Scientist: The target is a VapC toxin family PIN domain ribonuclease: MRFVLDSYAMISFLQREKGFETVKKAMEKSIQKGQKTLMTTVNWGEVYYIIKREEGARVADAMVEIMDTLPVELLPAGREITRQAAALKSEKKMSYADCFAAAAAIMHKAVLITGDKEFKEVEKEIEIEWI

The starting nanobody, numbered sequentially along its chain, is: QVQLVESGGGLVQAGGSLRLSCAASGLTIFINAMGWFRQAPGKEREFVAAIYINGGAFYADSVKGRFTISRDNSKNTQYLQMNSLKPEDTAVYYCAASESIRRYRVSNYDYWGQGTQVTVSS

Modelled complex:
């Protein structure tokens, strides 16, 4: 079983908010199976700008190196994932960034970890572990 | 599953210097920040300094300009260089490690060393 993290999940881990333990355990399970959790570069970018806005540039720059050491594989926004995200955007009331996380979950048959209620729009399409 | 071992404490005269070390071992992949706290007799444990894995460092106002925190990622070890020591710096110094990016509060830290005594005589 593989996991996809959206920006909500990653921020919950980085800032030790509700859901921290769930996200950490998903990364631990991935290590035990010789795998990494998944995150799109679009959602990575959301984490970066949110942390920079809230905590400043020094913390955001540290976050870049921190995330490089976590057992997280970044999925680039190539045409295939972008087409899937765009198709979701055309049908669902979700932000475009959320559509990328959902697209990753569909394409990789992975469980999405999130607390963002917008993902109720795709509960029939993907398995969600709510935090 | 993370163990922290401090060293370098001791007795020093005011105006002197000490260097504290803290080595981390165990499952360190999730350690995002390391730091130092201190506790004087009868007082609450207070923040001294913190450092992220990229070297970004933060200090309490009372130690800015006198203390320098650094780290060697290859050894999973952090250091606190303490210069221009004052009697008010006398405390037990604790190494701490955090799995979050939060840095200033005791509650932000998941792992703690046993503490090392620093005594600054006048």
């Amino acid at each position: 079983m593989r996991f996809v993290l959206d920006s909500y999940a990653m921020i919950s881990f980085l800032q030790r908010e509700k859901g921290f333990e769930t996200v950490k355990k998903a990364m631990e399970k991935s290590i035990q199976k010789g795998q990494k959790t998944l995150m799109t570069t679009v959602n990575w970018g959301e984490v970066y700008y949110i942390i920079k806005r809230e905590e400043g540039a020094r913390v955001a720059d540290a976050m870049v190196e921190i995330m490089d050491t976590l057992p997280v594989e970044l999925l680039p926004a190539g045409r295939e994932i972008t087409r899937q995200a765009a198709a979701l955007k055309s049908e669902k009331k979700m932000s475009y960034a959320d559509c990328f996380a959902a697209a990753a979950a569909i394409m990789h048959k992975a469980v999405l970890i999130t607390g963002d209620k917008e993902f109720k729009e795709v509960e029939k399409e993907i398995e969600i572990e709510w935090i | 599953q993370v163990q922290l071992v401090e060293s370098g404490g001791g007795l020093v005269q005011a105006g002197g210097s000490l260097r504290l070390s803290c080595a981390a071992s165990g499952l360190t992949i999730f350690i995002n920040a390391m730091g130092w706290f201190r506790q004087a007799p009868g007082k609450e444990r207070e923040f001294v300094a913190a450092i992220y894995i990229n070297g970004g460092a933060f200090y309490a106002d009372s130690v800015k300009g006198r203390f320098t925190i650094s780290r060697d990622n290859s050894k999973n070890t952090q250091y606190l260089q303490m210069n221009s020591l004052k009697p008010e710096d006398t405390a037990v110094y604790y190494c701490a490690a955090s799995e979050s990016i939060r840095r200033y509060r005791v509650s932000n830290y998941d792992y703690w060393g046993q503490g090392t005594q620093v005594t600054v005589s006048s």

Colleague: Nothing here is measured in a lab; structures and outcomes are all computed predictions.

Scientist: The first candidate changes the binder's F to L at position 58 and S to M at position 100. F58 rests against target R58 and V59, and S100 against target R16. Would this hurt the binder's grip?

Colleague: Yes, predicted binding weakens sharply. No reliable bound arrangement emerges, so contacts can't tell us which mutation is responsible.

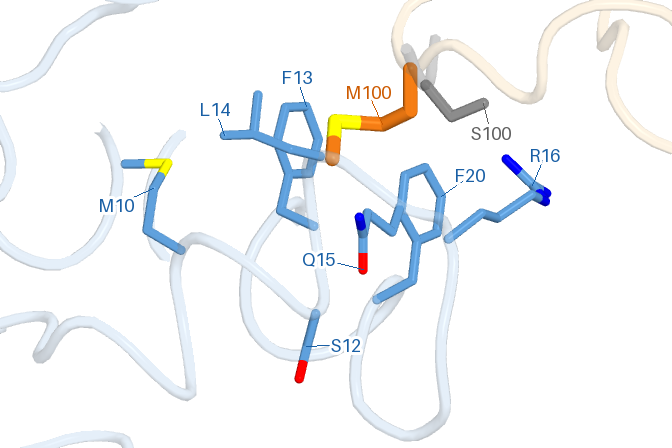
S to M at position 100, overlaid on the earlier pose near target L14 and R16, with the old side chain gray, the new orange and the target blue. Each close-up shows one of several predicted models, with close polar atoms joined by dashes; some don't hold up in repeat predictions, and the text doesn't count them.

Scientist: Take L to F at position 27 and Y to L at position 111. The originals only graze target E28 and K24, respectively. If built, would this beat the starting design?

Colleague: Probably not; it is expected to fall far short, with no dependable placement. Such faint contacts don't explain the loss. Perhaps one of these residues supports the binder's own loops.

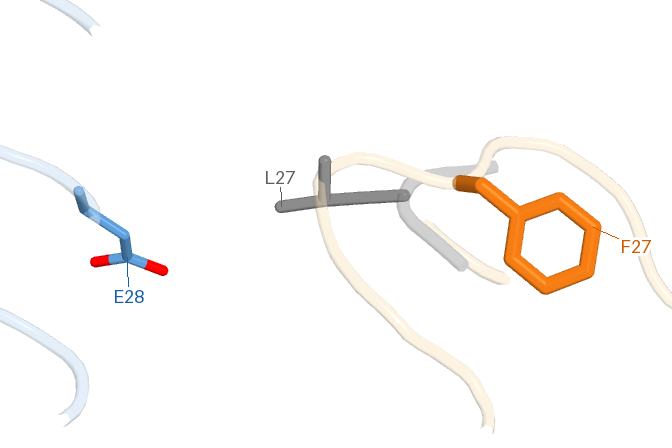
L to F at position 27, beside target E28.

Scientist: Any benefit from A to T at position 57 with S to G at position 100? A57 has a backbone hydrogen bond to target R58, and S100 leans on target R16.

Colleague: Yes, a predicted benefit, and both carry forward. T57 keeps the bond, while G100 just brushes target L14 and R16. Binder I101 trades target Q15 for M63. Glycine may let the CDR3 loop settle differently, though either mutation could be helping.

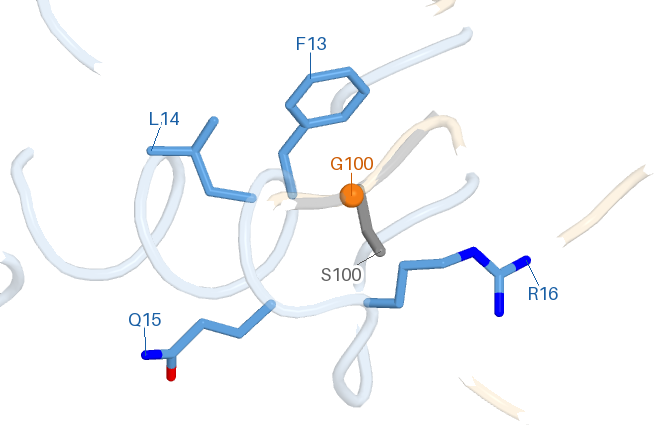
S to G at position 100, with target F13 through R16.

Scientist: Would F to W at position 58 and E to G at position 99 loosen the grip? F58 lies against target R58 and V59; E99 touches target F20 and forms a salt bridge with K24.

Colleague: Yes, modelled binding drops steeply, leaving no trustworthy pose. Glycine cannot make that salt bridge, and tryptophan may be too bulky, but their effects aren't separable.

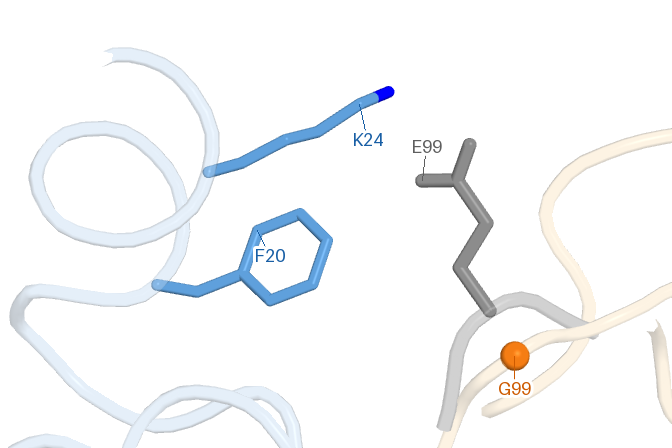
E to G at position 99, overlaid on the earlier pose, with target F20 and K24.

Scientist: Consider F to I at position 30 and I to S at position 53. F30 nestles among target F13, K24, M27, E28 and L70; I53 meets target E65 and I66. Would this outdo the best design so far?

Colleague: Probably not; the prediction is much worse, and the binder's placement is uncertain. Both mutations remove nonpolar surface, plausibly leaving those helical patches poorly covered.

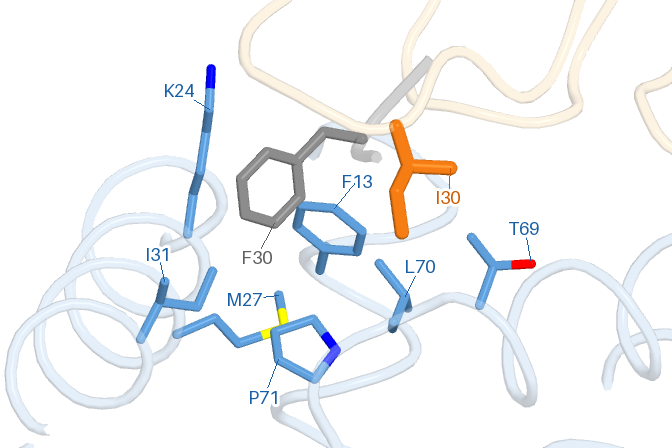
F to I at position 30, overlaid on the earlier pose, near target F13, M27 and L70.

Scientist: Any gain from R to Y at position 103 alone? The arginine forms a salt bridge with target E55.

Colleague: Yes, a computed gain, so it stays. Y103 lies against target V59, and binder Y104 now hydrogen bonds to E55. Binder Y52 also picks up target I66, and I101 regains target Q15, though binder D110 loses some contact with target R16. The ring probably suits the nonpolar valine, while binder R102 still balances E55's charge.

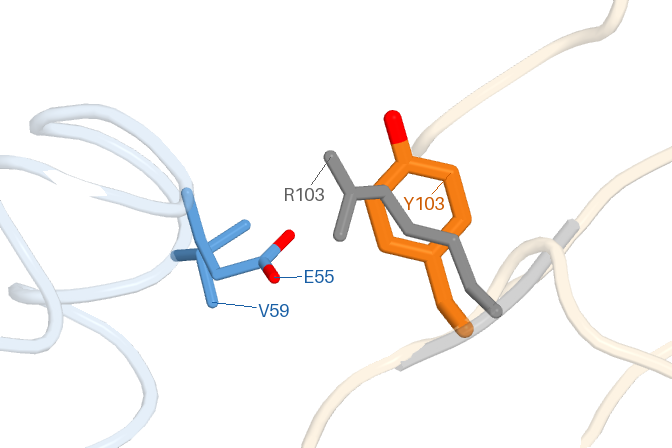
R to Y at position 103, with target E55 and V59.

Scientist: Would N to Y at position 54 and R to Y at position 102 weaken binding? N54 touches target A62 and E65. R102 hydrogen bonds to target Q15 and pairs with the charges of E17 and E55.

Colleague: Yes, greatly, by prediction. Y102 keeps the Q15 bond but loses both salt bridges. Y54 meets target E65 and T69, while binder I53 loses E65, I66 and T69. Either lost charge or displaced packing could account for it.

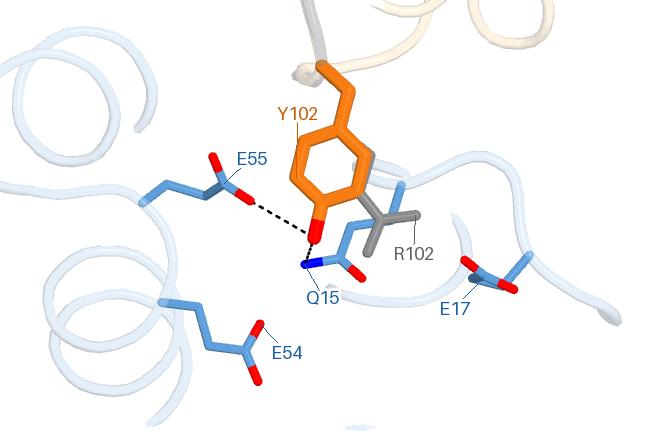
R to Y at position 102, with target Q15, E17, E54 and E55.

Scientist: Suppose we had Y to D at position 52 and I to P at position 53. Y52 covers target A62 and I66, and I53 covers target E65, I66 and T69. Would that bind better?

Colleague: Probably not; it is predicted to be far weaker, without a convincing bound structure. Aspartate brings charge to a nonpolar patch, and proline may distort the CDR2 loop.

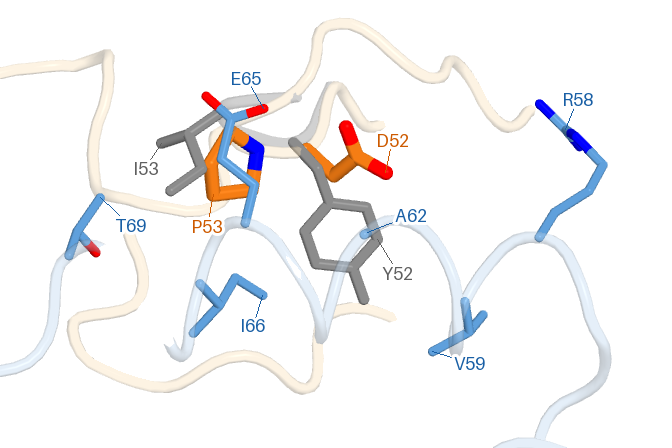
Y to D at position 52 and I to P at position 53, overlaid on the earlier pose, near target A62, E65 and I66.

Scientist: Any benefit from G to S at position 56 and E to D at position 99? G56 skims target R58, and E99 now bridges to target R16 and K24.

Colleague: None; it's a large predicted liability. S56 skims target A62 instead. D99 touches target F20 and keeps K24 but loses the R16 bridge, and binder I53 loses target E65. Aspartate may be too short to reach both charges, although losing glycine's flexibility could also matter.

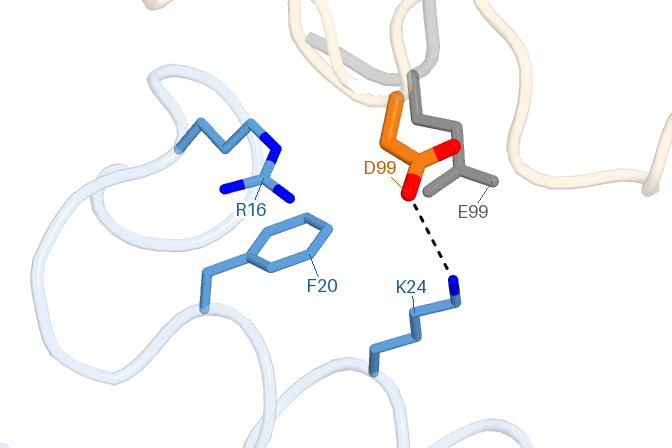
E to D at position 99, with target R16, F20 and K24.

Scientist: Would F to D at position 58 and I to L at position 101 hurt? F58 contacts target R58 and V59. I101 shares a backbone hydrogen bond with target L14 and sits among L14, Q15, I51, V59 and M63.

Colleague: Yes, expected binding falls a long way, and no pose is credible. Aspartate gives up the aromatic surface, and leucine's different branching may fit poorly. Neither can be blamed alone.

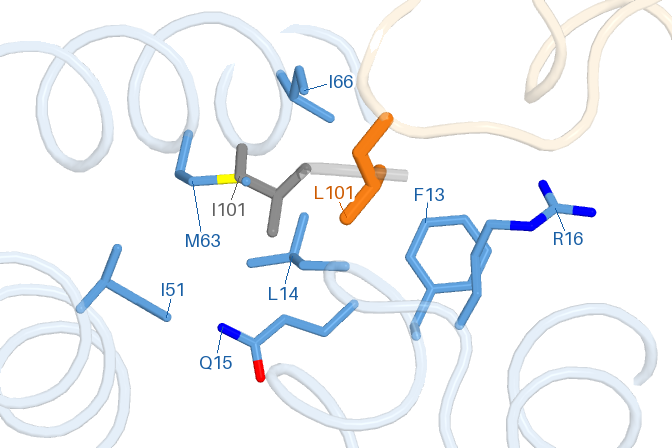
I to L at position 101, near target L14, I51 and M63.

Scientist: What about D to S at position 110 and Y to F at position 111? D110 has a salt bridge to target R16, and Y111 hardly reaches target K24. Would it beat the best design so far?

Colleague: Most likely, yes; predicted binding improves, and both are kept. S110 hydrogen bonds to R16, while F111 has no consistent target contact. A neutral partner may suffice because binder E99 already pairs with R16, but the credit could belong to either mutation.

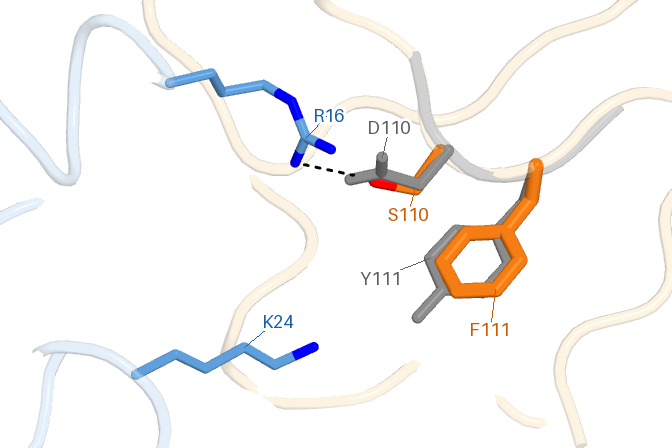
D to S at position 110 and Y to F at position 111, with target R16 and K24.

Scientist: Any advantage in T to A at position 57 with R to Y at position 102? T57 has the backbone bond to target R58, and R102 engages target Q15, E17 and E55.

Colleague: None; it's a major computed setback. A57 keeps its bond. Y102 hydrogen bonds to target Q15 and E54, but its salt bridges are gone, and binder E99 and S107 lose their bonds to target R16. This again suggests position 102 needs its charge, though the mutation isn't isolated.

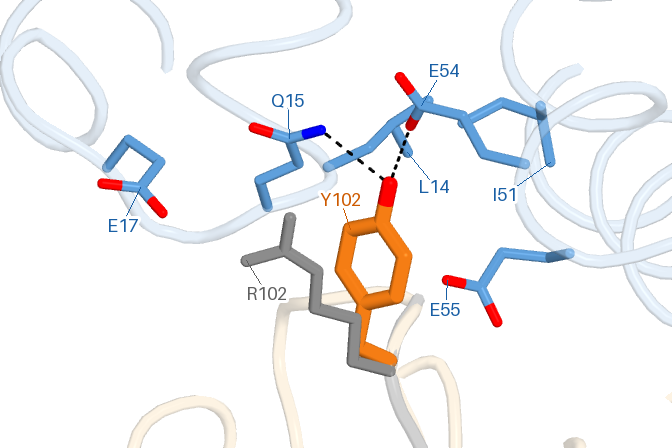
R to Y at position 102, near target Q15, E17, E54 and E55.

Scientist: Would F to M at position 30 and N to K at position 54 cost grip? F30 occupies the patch around target F13, K24 and M27, and N54 adjoins target A62 and E65.

Colleague: Yes, a great deal, as modelled. M30 keeps most neighbors but loses K24. K54 touches target E65 and T69 without forming a salt bridge, and binder I53 again loses its packing. Either site may contribute.

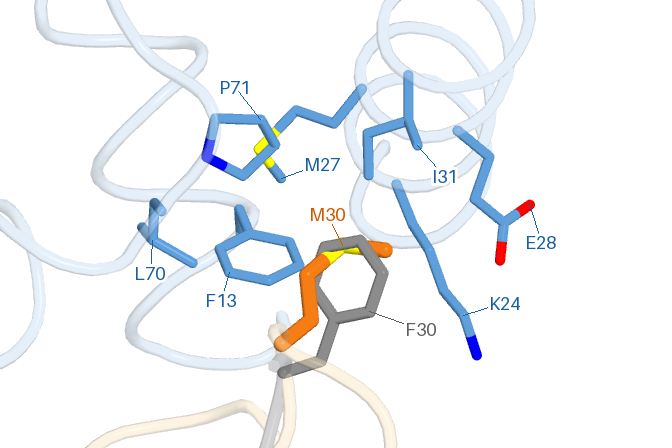
F to M at position 30, near target F13, K24, M27 and L70.

Scientist: And N to L at position 54 alone, replacing that same contact with target A62 and E65? Would it come out ahead?

Colleague: Probably not; it is predicted to trail badly. L54 retains only E65, and binder I53 loses target E65, I66 and T69. That loss also accompanies tyrosine and lysine here, so the compact, polar asparagine probably helps seat its neighbor on the helix.

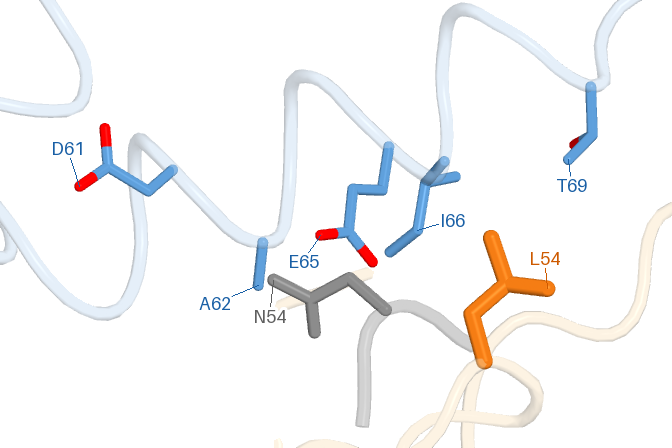
N to L at position 54, near target A62, E65, I66 and T69.

Scientist: Any benefit from S to N at position 107? The serine has a backbone hydrogen bond to target R16.

Colleague: No predicted benefit and no harm, so serine stays. N107 makes the same bond, which presumably depends little on the side chain.

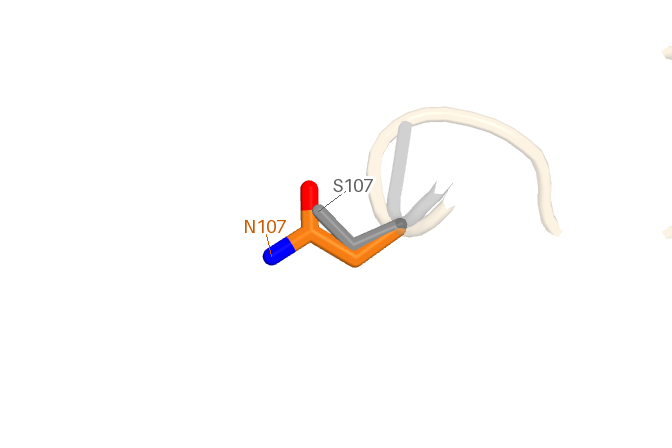
S to N at position 107, with no target residue close enough to draw.

Scientist: Would N to D at position 108 and S to D at position 110 hurt? N108 lightly touches target R16, and S110 hydrogen bonds to it.

Colleague: Yes, computed binding is far weaker. D108 still only grazes R16. D110 forms a salt bridge with it, but binder E99 loses its own, and binder I53 and Y104 lose packing against target E65 and E55, respectively. The acids may be competing for one arginine.

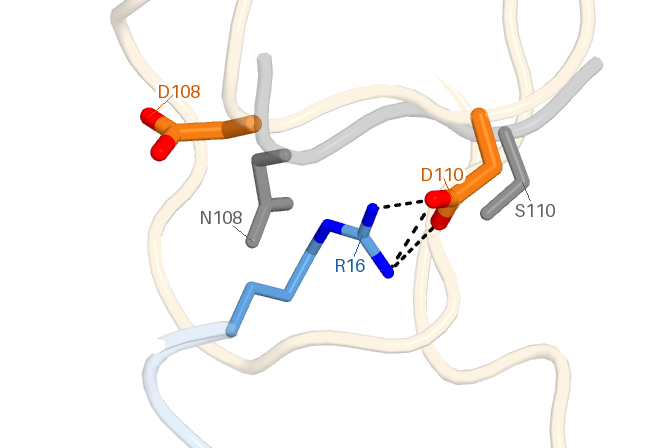
N to D at position 108 and S to D at position 110, with target R16.

Scientist: Which design is best overall?

Colleague: It carries A to T at position 57, S to G at 100, R to Y at 103, D to S at 110 and Y to F at 111. Its interface is confidently modelled, and its predicted binding far exceeds the starting design's: QVQLVESGGGLVQAGGSLRLSCAASGLTIFINAMGWFRQAPGKEREFVAAIYINGGTFYADSVKGRFTISRDNSKNTQYLQMNSLKPEDTAVYYCAASEGIRYYRVSNYSFWGQGTQVTVSS

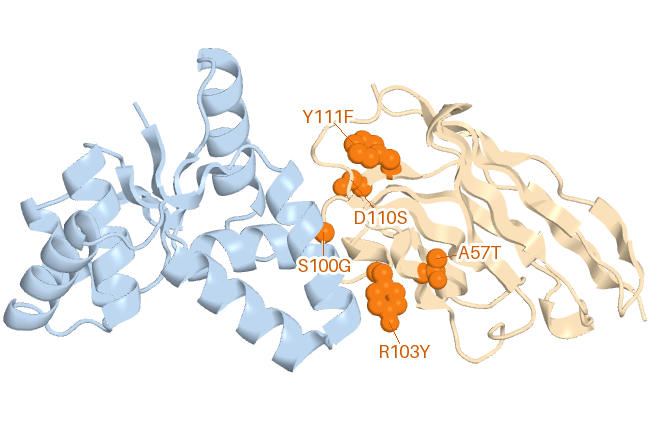
The final complex, with the target pale blue, the binder pale orange and the mutated side chains as orange spheres.

Scientist: So what does this target want from a binder?

Colleague: The predictions favor nonpolar anchors: aromatic F30 against target F13, M27 and L70; Y52 and I53 over target I66; aromatic F58 and Y103 at target V59; and branched I101 among target L14, I51 and M63. Around these they favor long charged side chains, with E99 reaching target R16 and K24, and R102 reaching target E17 and E55. Small G100 and neutral S110 fit alongside.

They disfavor bulkier or nonpolar replacements for binder N54. With less certainty, since those mutations come in pairs, they also argue against reshaping the anchors, shortening E99, removing R102's charge and crowding acids around target R16.